The binder covers a mostly helical surface of a DUF982 domain-containing protein from Phyllobacteriaceae. Small and hydrophobic side chains form a patch there, bordered by acidic residues and arginines. The binder is a 93-residue minibinder.

Target sequence: MAASTSFARPVIVELGRAGNYRRIASAGDAAECLATTWPLSRGPRHRNAVQTCLKVLEGQRPSEDARRAFVEAAMEAEVPIAASSSSEEK

Starting binder: SKPYKPSDKETEEHKKSLRQLGGLVREFFGDAAEGAEFGKELAEVVDKMTDQQVYTAWILYKLAKAAGKNGDADTADRALRNLKKIRDKALNN

In silico complex, binder last:
Amino acid sequence: MAASTSFARPVIVELGRAGNYRRIASAGDAAECLATTWPLSRGPRHRNAVQTCLKVLEGQRPSEDARRAFVEAAMEAEVPIAASSSSEEK
Amino acid sequence: SKPYKPSDKETEEHKKSLRQLGGLVREFFGDAAEGAEFGKELAEVVDKMTDQQVYTAWILYKLAKAAGKNGDADTADRALRNLKKIRDKALNN
Repeated sequence: MAASTSFARPVIVELGRAGNYRRIASAGDAAECLATTWPLSRGPRHRNAVQTCLKVLEGQRPSEDARRAFVEAAMEAEVPIAASSSSEEK
Repeated sequence: SKPYKPSDKETEEHKKSLRQLGGLVREFFGDAAEGAEFGKELAEVVDKMTDQQVYTAWILYKLAKAAGKNGDADTADRALRNLKKIRDKALNN
């Protein structure tokens, strides 16, 4: 089952042109985004997000770890995140 | 924060993995002849890839492999299609 790779709360990011939103709903979606639509300045948060997403896909880590790592990578790259993506922060 | 850049050794390891993709592609494509042809074409262009193209291709390779093992054919197929796009870009470098 791939249920362990899905994010309970998708992350919505703005990539490329203004208003061009992507819905990132799984570790697979996140890895694909990190590989194909990411800014060329790839920092340590990008590497961590890639590694974590791959570990989640391999069944070694919970999907929430990949979601958190992806958000950190987006913040590092200054990729805007829609406010609904972080609404459960307490 | 400092930009992350793969070392020269990491890049060469990624290139090695990409050159060996042909041996694995039939598991993901379902067509051994198409998979072998794609793997051969990718191996021929690896040395034309920039370091960033190599790293991106390597992520997509790992994604396709993991998604295939999980039975996530849609993700594996998209990863392989994006690999073809990088091949095409590298031919025009």

The binder's third helix lies across target A31, A35, V50 and L54. Its fourth helix reaches target D29, E32 and T36, while its N-terminal loop and first helix meet the stretch from target R42 to R47. All structures and outcomes here come from computation, not measurement. Each candidate is made from, and compared with, the best design so far, called the baseline.

Candidate 1 changes T to N at position 56, in the third helix, where threonine rests on target A35 and hydrogen-bonds to target R42. How does it compare with the starting binder?

Prediction: It scores above the starting binder and becomes the baseline. Asparagine keeps the A35 contact but shows no bond to R42 in this model, so its own contacts do not explain the gain.

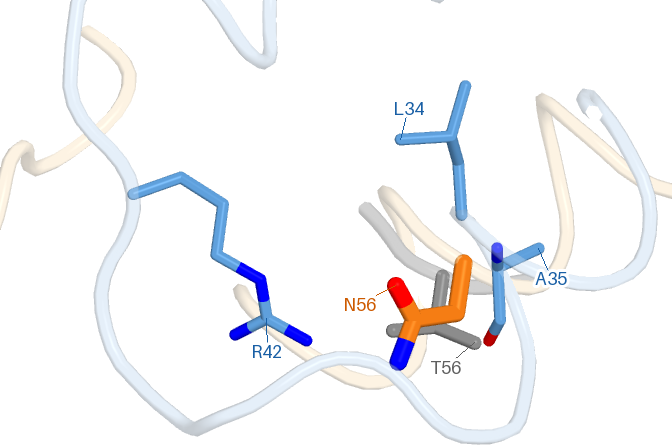
T to N at position 56 beside target L34, A35 and R42, with the old side chain gray, the new one orange and target residues blue. Dashes in these pictures mark polar contacts in a single prediction; the text follows the consensus of the predictions, so the two can differ.

Candidate 2 combines I to W at position 59, L to F at position 60 and N to T at position 82. The isoleucine touches target A35 and V50, the leucine target A35 and T36, and the asparagine target T36. What follows?

Prediction: Predicted binding is far weaker, and the baseline stays. No reliable bound arrangement emerges. The aromatic rings may crowd the surface around target A35, but no single substitution can be blamed.

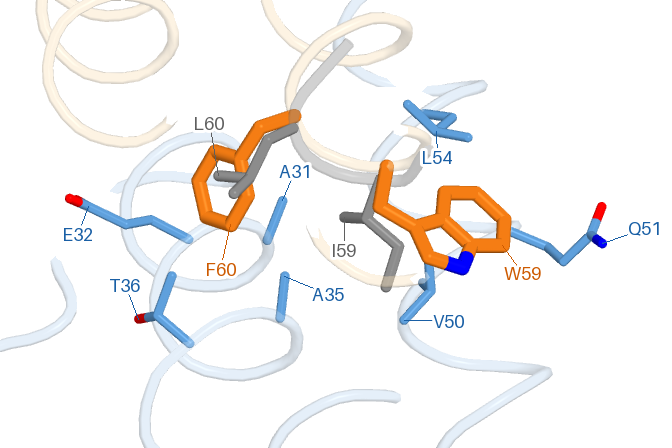
I to W at position 59 and L to F at position 60, with target A35, T36 and V50.

Candidate 3 changes R to Y at position 78, in the fourth helix. The arginine forms salt bridges with target D29 and E32. What does tyrosine do here?

Prediction: The substitution is predicted to be very harmful and is dropped. The binder sits differently, with tyrosine against target R47. A neutral ring cannot replace the charge pairing, which probably helps orient the binder.

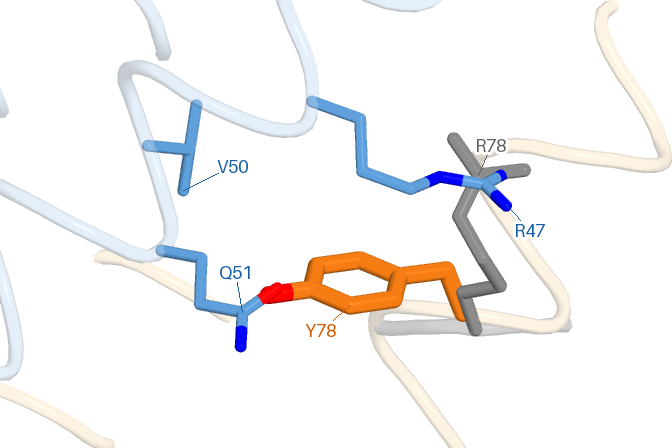
R to Y at position 78 with target R47, V50 and Q51, the baseline binder overlaid on the candidate's pose.

Candidate 4 changes P to A at position 3, a loop residue that only grazes target S41 and R42. Does it matter?

Prediction: The substitution is predicted to be harmless but brings no clear gain, so proline stays. Alanine brushes the same residues and target L40, suggesting that this side chain contributes little.

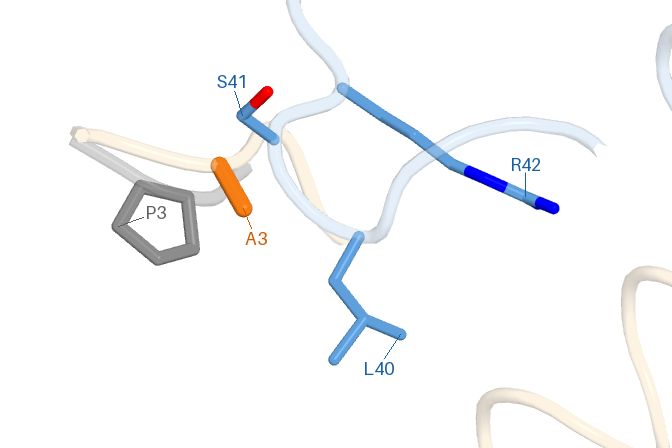
P to A at position 3, near target L40, S41 and R42.

Candidate 5 changes E to Y at position 10, L to Y at position 63 and R to N at position 78. The glutamate pairs with target R47, the leucine lies on target G28, A31 and E32, and the arginine pairs with target D29 and E32. How does the combination fare?

Prediction: It scores far below the baseline and is set aside. Its placement on the target is uncertain. Removing salt bridges on both sides of the patch is a plausible cause, though the effects cannot be separated.

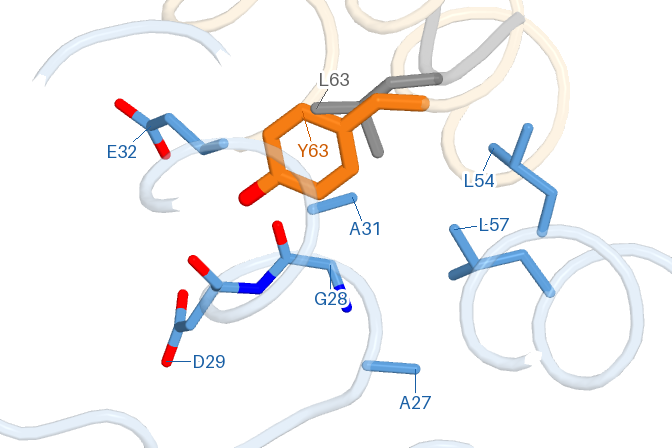
L to Y at position 63 with target G28, A31 and E32, the candidate overlaid on the baseline's pose.

Candidate 6 changes N to W at position 56, I to V at position 59 and R to Y at position 78. The old residues contact target A35, target A35 and V50, and target D29 and E32, respectively. What is the effect?

Prediction: Predicted affinity decreases sharply, and nothing is kept. The model settles on no trustworthy pose. Tyrosine at 78 is already damaging alone, so this says little about the other substitutions.

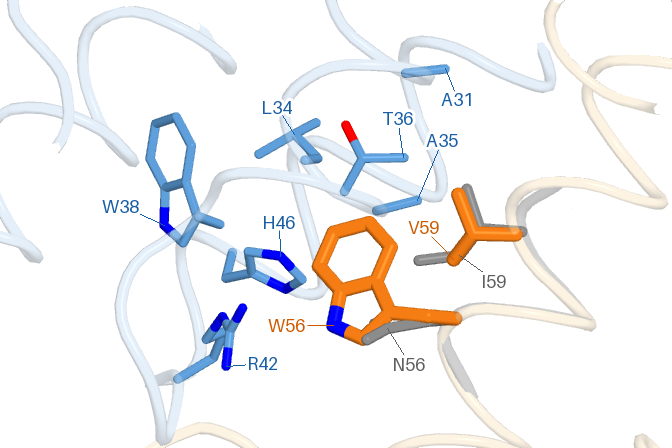
N to W at position 56 and I to V at position 59 with target A31, A35 and R42, the candidate overlaid on the baseline's pose.

Candidate 7 changes only I to Y at position 59, where isoleucine sits against target A35 and V50. How does an aromatic side chain compare?

Prediction: It is predicted to weaken binding greatly, so isoleucine stays. Tyrosine touches target A31, A35, V50 and L54 and hydrogen-bonds to the A31 backbone, while binder N82 gains a bond to target E32. However, binder W58, K62 and L63 lose their respective contacts with target L54, E58 and G28. The ring probably makes room for itself at its neighbours' expense.

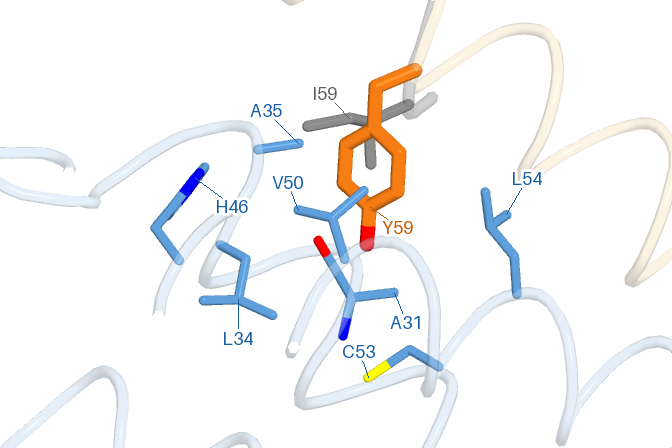
I to Y at position 59, among target A31, A35, V50 and L54.

Candidate 8 changes I to A at position 59, shortening the side chain that meets target A35 and V50. What happens?

Prediction: Predicted binding is much weaker, and the baseline is unchanged. The binder cannot be placed with confidence. Alanine is presumably too short to fill the space that isoleucine occupies.

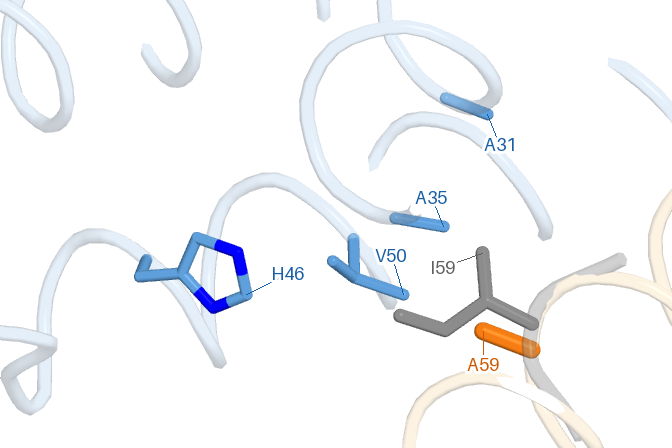
I to A at position 59, with target A31, A35, H46 and V50.

Candidate 9 changes L to F at position 63, in the third helix. Leucine lies against target G28, A31 and E32. Which side chain is favored?

Prediction: Phenylalanine scores below leucine, which is retained. The ring keeps A31 but trades G28 and E32 for target V50, C53, L54 and L57. Binder A66 and N70 now touch target E58, and binder T75 touches target L57, but binder W58 leaves target L54 and binder K62 loses its salt bridge to target E58. The added bulk seems to force a less favorable fit.

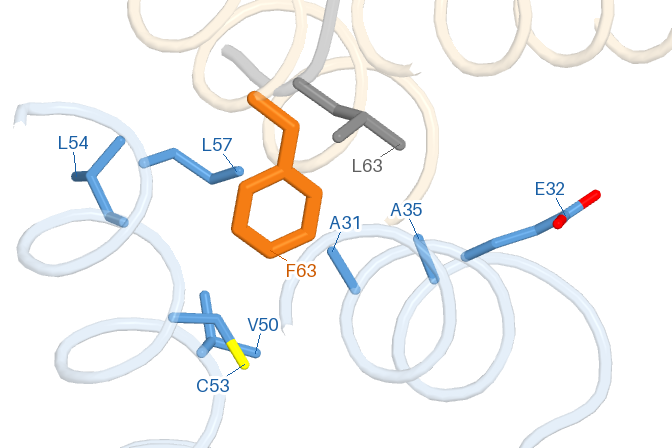
L to F at position 63, with target A31, V50, C53, L54 and L57.

Candidate 10 changes N to Y at position 56, N to I at position 70 and R to N at position 78. In the baseline, these positions respectively touch target A35, hydrogen-bond to the backbone of target L57, and pair with target D29 and E32. What is the result?

Prediction: Together the substitutions are predicted to be very harmful, and all are discarded. Tyrosine still meets A35, but isoleucine only skims target T5 and L57, and the new asparagine hardly reaches E32. Binder N82 gains a hydrogen bond to target E32, while binder L60 loses target T36. The missing polar interactions at 70 and 78 may be responsible.

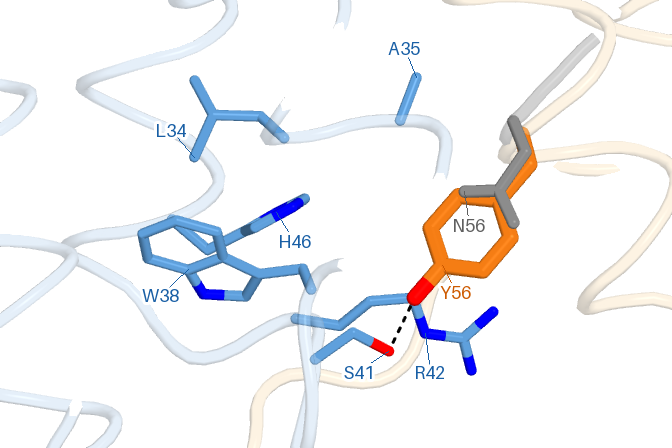
N to Y at position 56, near target A35, W38, R42 and H46.

Candidate 11 changes Y to R at position 55, in the third helix. The tyrosine makes only light contact with target H46, R47 and V50. What does a positive charge do?

Prediction: Predicted affinity decreases greatly, so tyrosine remains. The binder adopts another pose, in which the arginine pairs with target D29. Repulsion from target R47 may disfavor the original arrangement, so even a lightly touching position can matter.

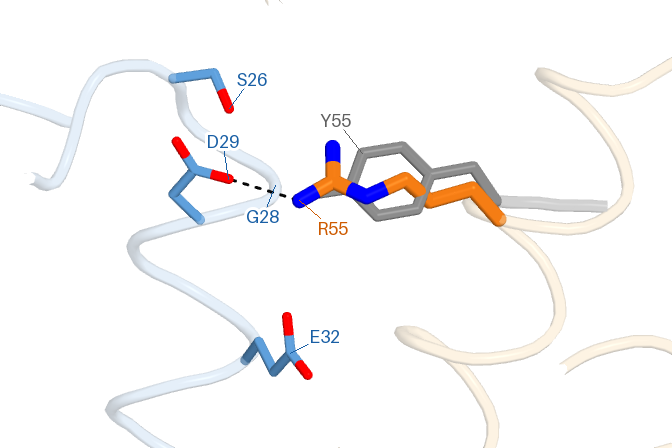
Y to R at position 55 with target S26, G28, D29 and E32, the baseline binder overlaid on the candidate's pose.

Candidate 12 changes E to P at position 10, where glutamate reaches from the first helix to form a salt bridge with target R47. How does it fare?

Prediction: It scores far below the baseline and is not kept. The binder lies differently, and proline has no consistent target contact. Proline both removes the charge and tends to disrupt helices, and either could account for the loss.

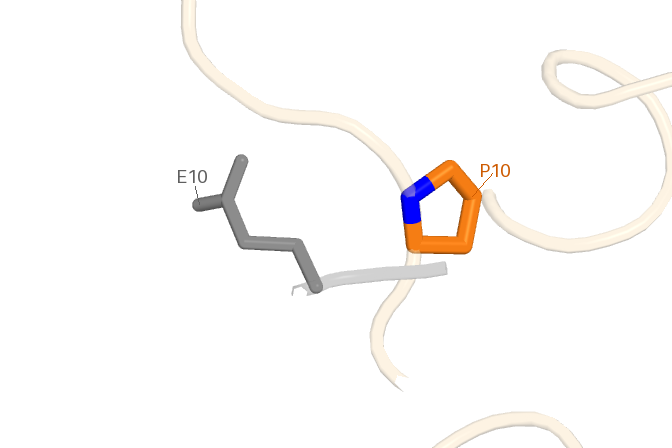
E to P at position 10, the baseline binder overlaid on the candidate's pose, with no target residue near enough to draw.

Candidate 13 changes K to W at position 62, in the third helix. Lysine lies along target L54 and pairs with target E58. What comes of the exchange?

Prediction: It is predicted to weaken binding, and the baseline holds. The binder shifts, bringing tryptophan onto target E32, A35 and T36. Binder A66 loses target L57, and binder R78 loses its salt bridge to target D29. The large ring appears to pull the helix out of register.

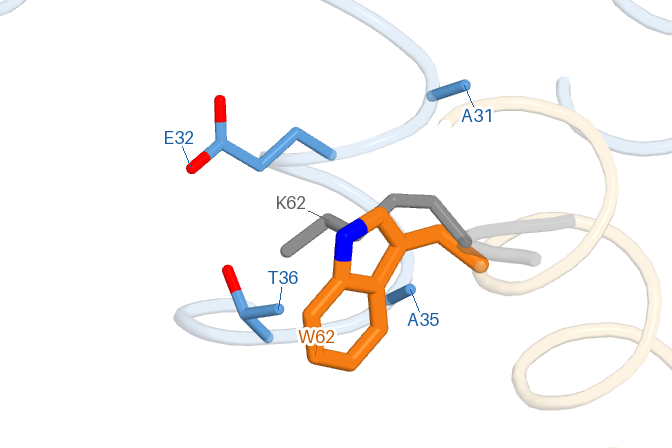
K to W at position 62 with target A31, E32, A35 and T36, the baseline binder overlaid on the candidate's pose.

Candidate 14 changes I to T at position 59, placing another beta-branched residue where isoleucine contacts target A35 and V50. How do the two compare?

Prediction: With threonine, predicted binding is far weaker, so isoleucine is kept. Threonine touches the same residues, so the contacts alone do not explain this. Probably its smaller size packs less well and its hydroxyl is costly to bury against nonpolar side chains.

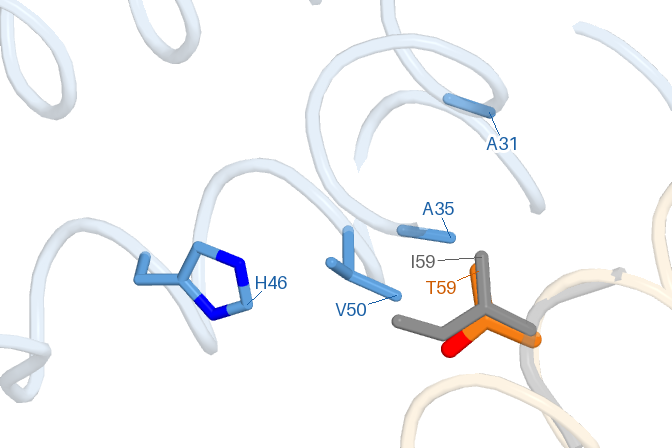
I to T at position 59, with target A31, A35, H46 and V50.

Candidate 15 changes Q to E at position 52, K to E at position 62 and T to M at position 75. The glutamine grazes target L40 and R42, the lysine touches target L54 and pairs with target E58, and the threonine, in the fourth helix, has no stable target contact. What is the net effect?

Prediction: Predicted affinity increases, and all three substitutions enter the baseline. Methionine settles against target G28 and D29, and binder N82 gains a hydrogen bond to target E32. Binder E52 only brushes R42, while binder E62 keeps L54 but sits near the like charge of target E58. The new packing may outweigh that repulsion, though no substitution is tested alone.

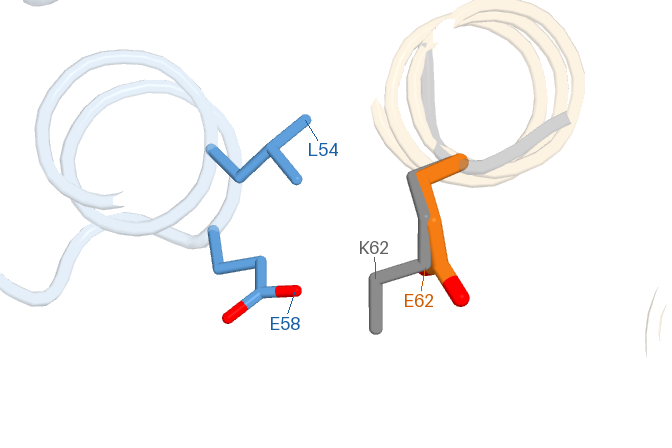
K to E at position 62, beside target L54 and E58.

Candidate 16 changes K to P at position 5, in the N-terminal loop, where lysine makes no lasting contact with the target. Does it matter?

Prediction: The substitution is predicted to be helpful and is carried forward. Proline scarcely touches target R47, but the loop's contacts rearrange. Binder P3 gains a backbone hydrogen bond to R47, and binder K2 lies against R47 despite their like charges. Binder Y4 gives up its hydrogen bonds to target R42 and R47, and binder A66 loses target L57. Proline may stiffen the loop in a shape that suits this edge of the site.

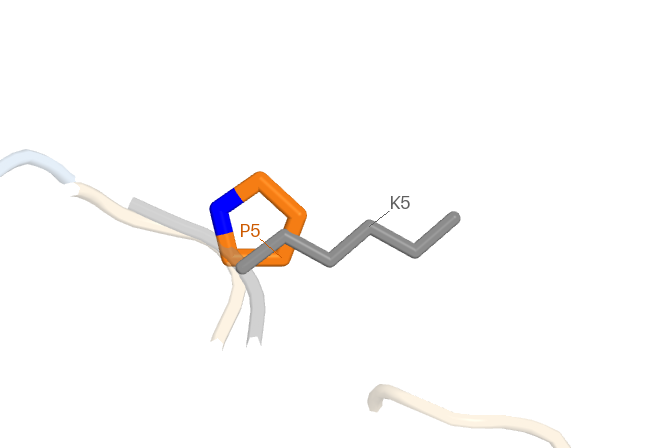
K to P at position 5, with no target residue near enough to draw.

Candidate 16 is the best design overall, scoring far above the start with a confidently modelled interface. It carries P5, E52, N56, E62 and M75.

Final binder: SKPYPPSDKETEEHKKSLRQLGGLVREFFGDAAEGAEFGKELAEVVDKMTDEQVYNAWILYELAKAAGKNGDADMADRALRNLKKIRDKALNN

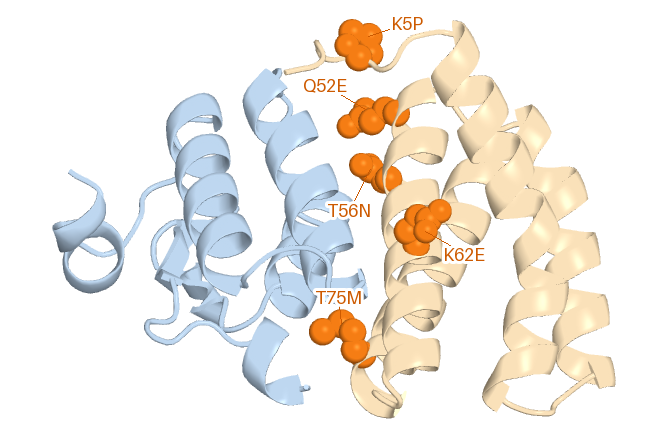
The final complex, with the target pale blue, the binder pale orange and side chains that differ from the start shown as orange spheres.

Against this target, the predictions favor medium-sized aliphatic side chains at the centre of the interface. Binder I59 covers target A31, A35 and V50, and larger, smaller and more polar replacements all score far lower. Leucine is preferred to phenylalanine at 63, while binder L60 and W58 extend the packing to target T36 and L54.

At the edges, the predictions favor a positive side chain at 78 for target D29 and E32, glutamate at 10 for target R47, and tyrosine over arginine at 55, beside target H46 and R47. They also favor proline at 5, asparagine at 56, which hydrogen-bonds to target R42 in the final model, and E52, E62 and M75 as a group. The changes to avoid are aromatic rings at 59, 62 and 63, a positive charge at 55, proline at 10, and loss of the arginine at 78.